# Designing a minibinder for a Roseiflexus DUF1949 protein

The target is a DUF1949 domain-containing protein from Roseiflexus.

Target sequence: MRAYDDAAKAVLTALPRTEKIARRRLLVTIPYAAYDQTQRLIAAHHGTVERKEFAVDVTLEVRLPEAHIAALSEALRQLTSGRASLR

Starting binder sequence: SEVAVIVERGNRLRVTLADGSTVEADVEILDEEAELVEDPGDPYYRYNAIVNVRDPSGRTRRLKLPVEVDENGDLRPRELLAIKRAIIAAAQ

The two are predicted to dock like this:
Amino acid sequence: MRAYDDAAKAVLTALPRTEKIARRRLLVTIPYAAYDQTQRLIAAHHGTVERKEFAVDVTLEVRLPEAHIAALSEALRQLTSGRASLR
Amino acid sequence: SEVAVIVERGNRLRVTLADGSTVEADVEILDEEAELVEDPGDPYYRYNAIVNVRDPSGRTRRLKLPVEVDENGDLRPRELLAIKRAIIAAAQ
């Protein structure tokens, strides 16, 4: 049984001063073969997948911290041998 | 291009039928009969999924089929394509 967390409201008294809290939406298009590793890379960069489209290729709508976009983009280009499209 | 499957939060799917119309579906994964499948690579769990389909006219259908999930508990692409095929077959 899962308890729900109304108490997750917690520590609002300390809004952190962080330049890394800004999150951006990114559309990522990859071959099907890269799907599993892309999911792992997104998670490693603190991203969440909001929507998935499975057609000729796979397009993921991702939200992640802005500071991680460059690193994720590079990792995806390496994973897909430059075939990943990010916008 | 081929018929697409769009997956939204909460395992909501939009599936395009052969005539270009779309149906919506909600997928509920049942853990009551989770089965561990041994695999030389990675073992995995297989579940049953209940797919509640709403066609463009508002009629509903309920399908049940076996599915595999990834390490995040999400349906794998091949499972989503299989669900799409089942939805299309049921619409005929």

Every structure and every change in binding described here is a computer prediction, not a measurement.

## The binder's loop and first strand

What does p.Asp70Ile do to the starting binder, our first template? It is expected to hurt. Asp70 sits in a binder loop and only grazes target Tyr35 and Gln39, yet with isoleucine the complex cannot be modelled reliably. Such faint contacts do not explain the loss.

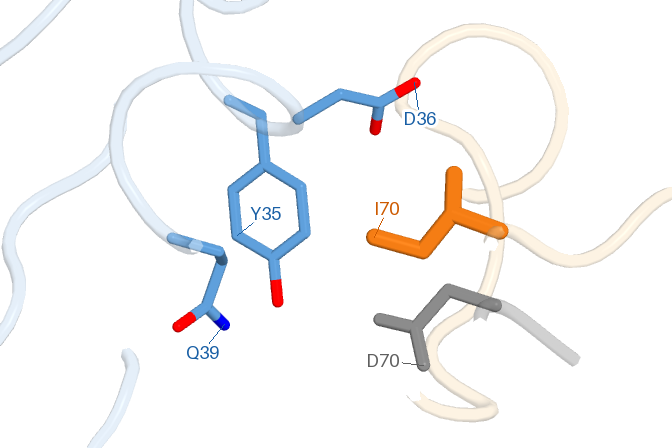
p.Asp70Ile with target Tyr35, Asp36 and Gln39, showing the old side chain in gray, the new one in orange and the target's residues in blue. Dashes in these pictures mark polar contacts in a single prediction; the text follows the consensus of the predictions, so the two can differ.

How does p.Val5Phe fare in the first strand? This mutation is expected to hurt badly. Binder Val5 makes a backbone hydrogen bond with target Phe54, while the new design finds no dependable docking arrangement. An aromatic ring may be too bulky where the two strands pair.

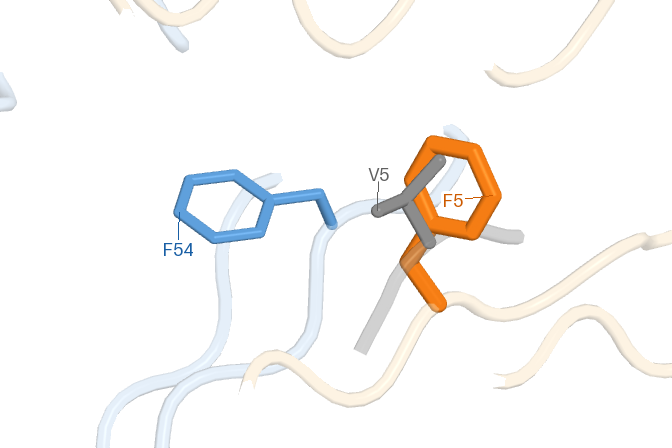
p.Val5Phe beside target Phe54.

Back in the loop, what about p.Asp74Tyr? Expect it to hurt a great deal. Binder Asp74 forms a salt bridge with target Lys52, which neutral tyrosine cannot do. The design's placement becomes uncertain, so the charge, the small size or both may matter.

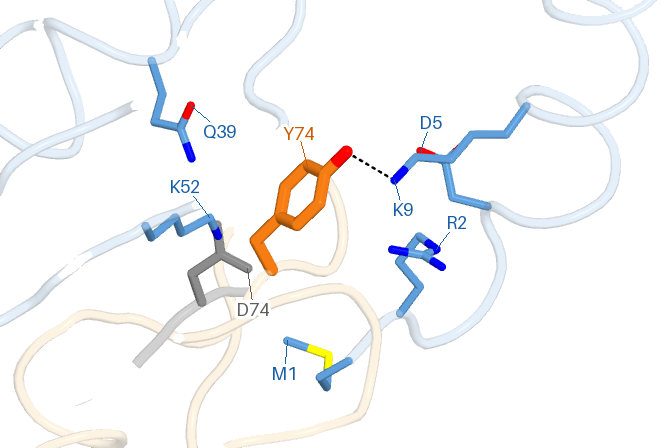
p.Asp74Tyr with target residues including Gln39 and Lys52.

Suppose the loop takes p.Asp70Arg instead? That is expected to hurt severely. The light contact with target Tyr35 and Gln39 gives way to an unresolved interface. Since both a hydrophobic and a positive replacement fare poorly, aspartate may help shape the binder's loop.

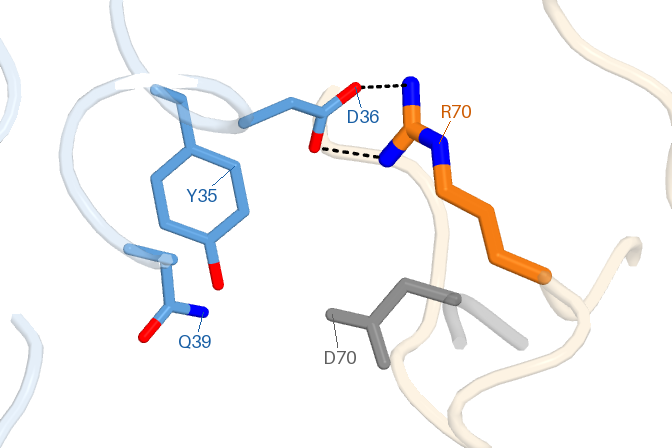
p.Asp70Arg with target Tyr35, Asp36 and Gln39.

What follows from shortening a loop side chain with p.Leu75Ala? The design is expected to be hurt considerably. Binder Leu75 merely brushes target Tyr35, but the alanine version has no trustworthy bound model. Perhaps leucine supports the binder's own fold, something its target contacts cannot reveal.

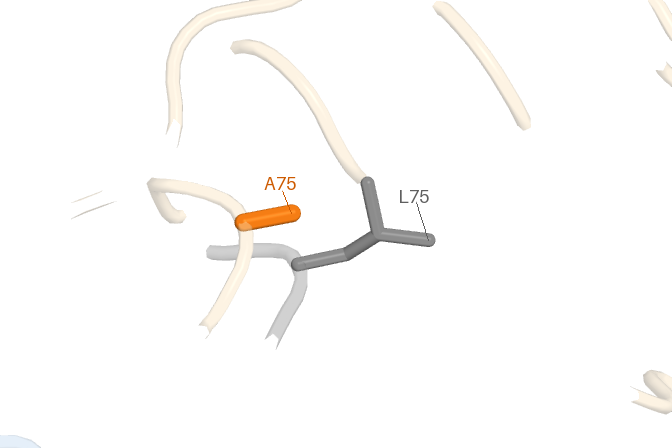
p.Leu75Ala laid onto the template's pose, with no target residue near enough to draw.

How does p.Val5Tyr compare with the template? It is expected to hurt, though less than phenylalanine. Valine's backbone bond to target Phe54 again gives way to uncertain docking. Both aromatics lack the branching near the backbone that suits valine to a strand.

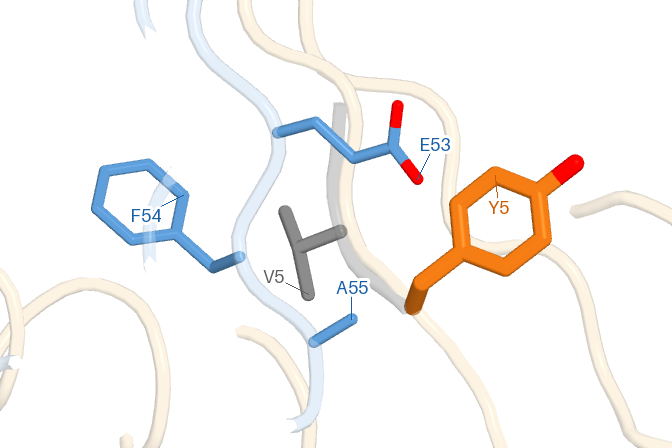
p.Val5Tyr with target Glu53, Phe54 and Ala55.

## The helix and the surrounding contacts

What happens when p.Leu80Arg enters the binder's first helix? A large penalty is predicted: the mutation is expected to hurt. Leu80 rests against target Phe54, whereas the arginine design has no convincing fit. A long, charged side chain is probably a poor substitute at this snug hydrophobic contact.

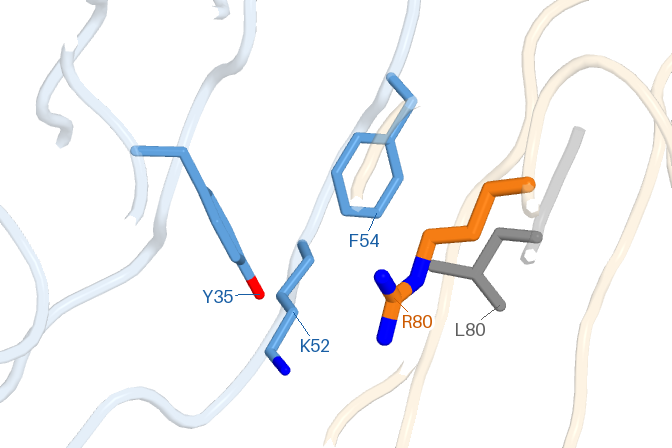
p.Leu80Arg with target Tyr35, Lys52 and Phe54.

And p.Ile6Met, in the first strand? It is expected to hurt greatly. Binder Ile6 lies against target Arg51 and Glu53, and methionine leaves the binding mode undefined. Both are hydrophobic, so isoleucine's stiffer, branched shape may be what counts.

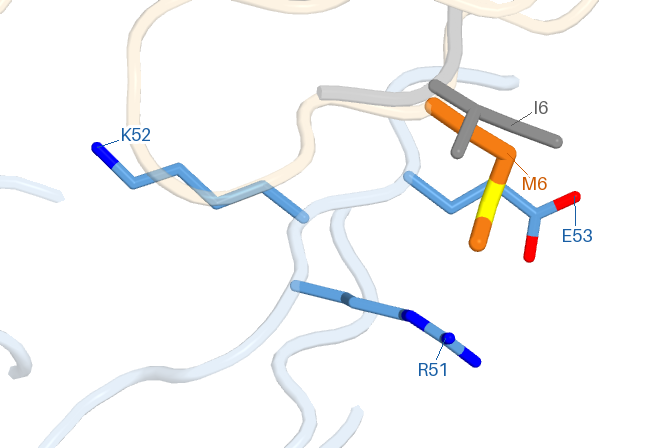
p.Ile6Met with target Arg51, Lys52 and Glu53.

How does the loop respond to p.Glu71Pro? This design is expected to hurt binding sharply. Binder Glu71 makes a salt bridge with target Arg40; with proline, no reliable complex emerges. Proline removes the charge, but it also restricts the backbone and lacks an amide hydrogen, which could distort the loop.

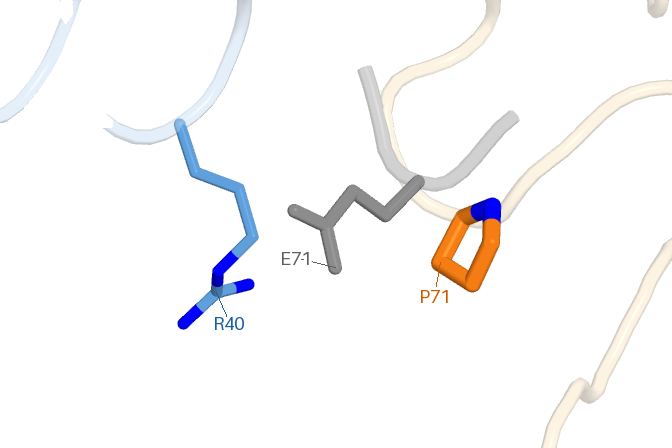
p.Glu71Pro laid onto the template's pose, beside target Arg40.

What does the first strand make of p.Glu8Trp? The mutation is expected to hurt. Binder Glu8 pairs its negative charge with target Arg51. Tryptophan offers bulk without that charge, a likely reason the design has no well-defined position on the target.

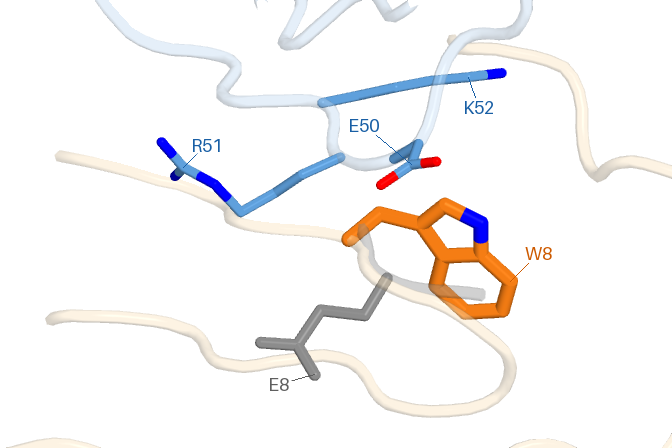
p.Glu8Trp with target Glu50, Arg51 and Lys52.

What comes of p.Leu81Phe in the helix? It is expected to help a great deal. Binder Leu81 has no lasting contact with the target, but Phe81 nestles against target Tyr32 and Phe54. The larger ring apparently reaches an aromatic patch that leucine leaves uncovered. This design becomes the template.

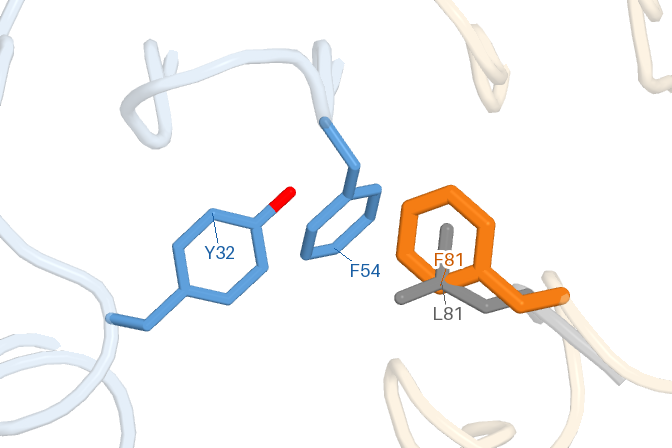
p.Leu81Phe with target Tyr32 and Phe54.

With Phe81 in place, what does p.Glu71Asp do? It is expected to make little difference, and the template stays. The shorter acid loses the salt bridge to target Arg40 and holds no other steady contact. That bridge therefore seems dispensable here, which points to the backbone as proline's problem.

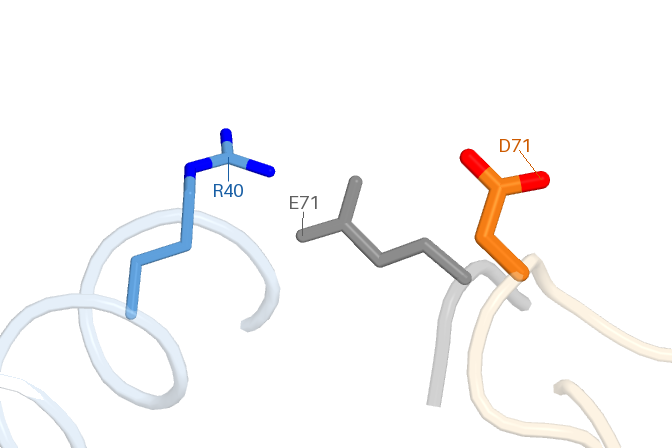
p.Glu71Asp beside target Arg40.

## The binder's helix and sheet

What about p.Leu80Met, next to the new phenylalanine? We can expect it to hurt substantially. Binder Leu80 presses on target Phe54, while the methionine design cannot be placed with confidence. Hydrophobicity alone seems insufficient, and leucine's shape may be needed.

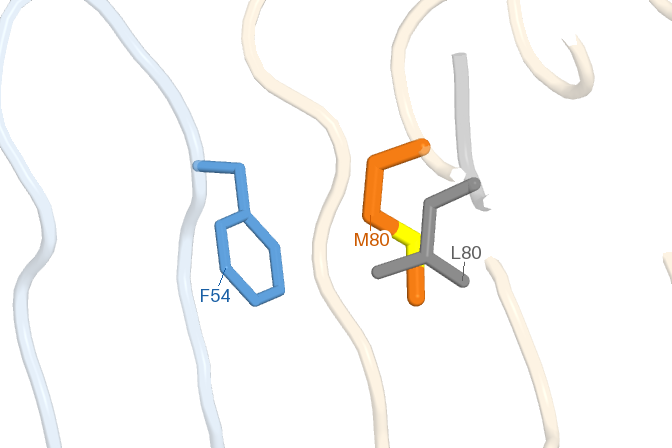
p.Leu80Met beside target Phe54.

How does p.Ile6Met behave on the Phe81 template? Once more it is expected to hurt badly. Binder Met6 keeps isoleucine's contact with target Glu53 but loses the one with Arg51. Binder Asp70 also comes close to target Asp36, bringing two negative charges together. Lost packing and repulsion may both contribute.

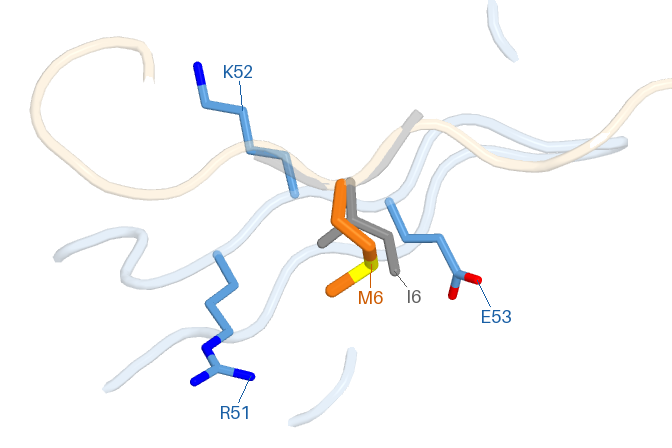
p.Ile6Met with target Arg51, Lys52 and Glu53.

What is the effect of p.Lys64Arg, in the binder's sixth strand? Binding is expected to stay about the same, so the mutation is not kept. Neither side chain touches the target consistently, and the positive charge is preserved.

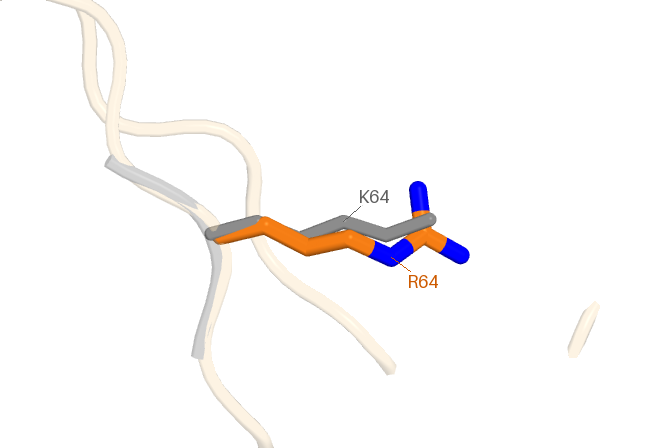
p.Lys64Arg, with no target residue near enough to draw.

Returning to the first strand, how does p.Val5Ile fare? It is expected to help greatly. Binder Ile5 keeps the backbone hydrogen bond with target Phe54 and now also packs against that residue, although binder Ile6 lets go of target Glu53. Unlike the aromatics, isoleucine retains valine's branching and adds just one carbon, plausibly enough to reach without crowding. The template now carries p.Val5Ile/p.Leu81Phe.

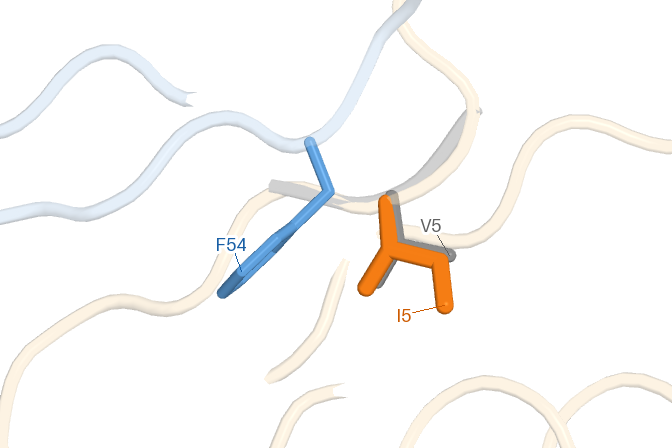
p.Val5Ile beside target Phe54.

What does p.Leu80Met do on this template? It is expected to hurt heavily. Binder Met80 still touches target Phe54, as leucine does, but binder Phe81 loses its hold on that ring. Binder Ala4 also trades its backbone hydrogen bond with Phe54 for packing against target Glu53. Methionine thus seems to keep its own contact while unsettling others.

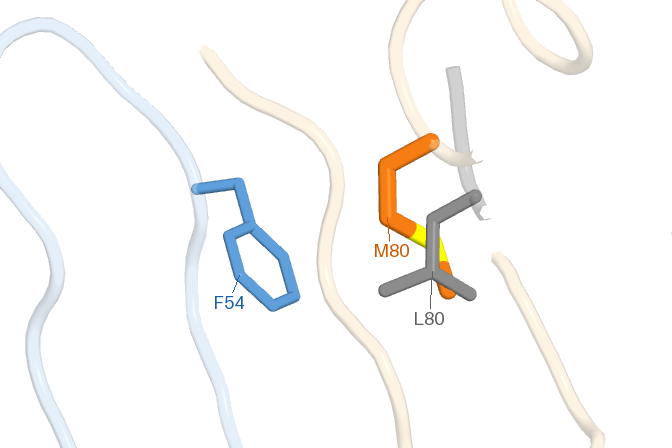
p.Leu80Met beside target Phe54, on the Ile5 and Phe81 template.

And what of p.Glu8Gln? This mutation is expected to hurt markedly. Binder Glu8 packs against target Arg51 and forms a salt bridge with it, whereas Gln8 turns to target Lys52 for packing and a backbone hydrogen bond. Binder Ile6 moves from Arg51 to Phe54, gaining a backbone bond there as binder Ala4 loses one, and binder Ile5 shifts its packing from Phe54 to target Ala55. The strand appears to slip along its partner. As with tryptophan, the missing negative charge is a plausible cause.

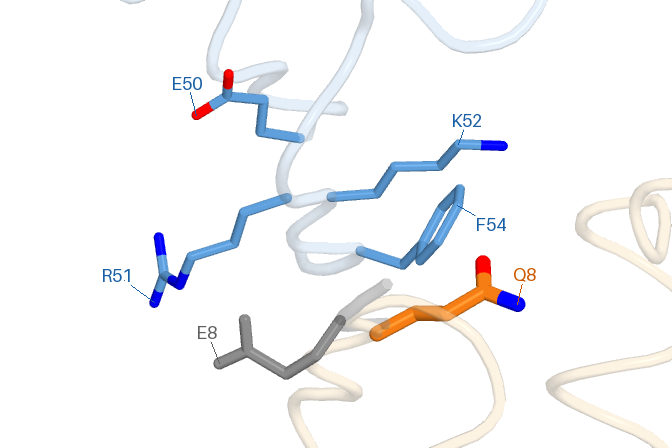
p.Glu8Gln with target Glu50, Arg51, Lys52 and Phe54.

## The whole interface

The best design is p.Val5Ile/p.Leu81Phe, which has a confidently modelled interface and is predicted to bind far better than the starting binder.

Final binder sequence: SEVAIIVERGNRLRVTLADGSTVEADVEILDEEAELVEDPGDPYYRYNAIVNVRDPSGRTRRLKLPVEVDENGDLRPRELFAIKRAIIAAAQ

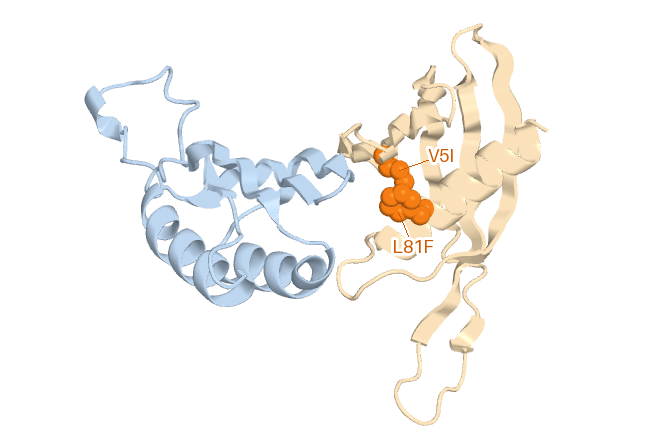
The final complex, with the target in pale blue, the binder in pale orange and the side chains that differ from the start as orange spheres.

What does this target want from a binder? The predictions favor a strand paired with its own, with binder Ala4 and Ile5 hydrogen-bonded to the backbone of target Phe54, and binder Val7 to that of target Lys52. They also favor close hydrophobic cover of Phe54 by binder Ile5, Val7, Pro77, Leu80 and Phe81. Pro77 extends that cover to target Tyr32 and Tyr35, and Phe81 to Tyr32. Shape matters: isoleucine at binder positions 5 and 6, leucine at 80 and an aromatic ring at 81.

Around this core, the predictions favor acids at binder positions 8 and 74, facing target Arg51 and Lys52. Binder Arg9 also pairs with target Glu50, though no design tests it, and binder position 71 accepts either acid. The changes to avoid in the binder are aromatics at 5, methionine at 6 or 80, arginine at 80, proline at 71 and loss of the charge at 8 or 74. Binder Asp70 and Leu75 also appear worth keeping, however little they touch the target.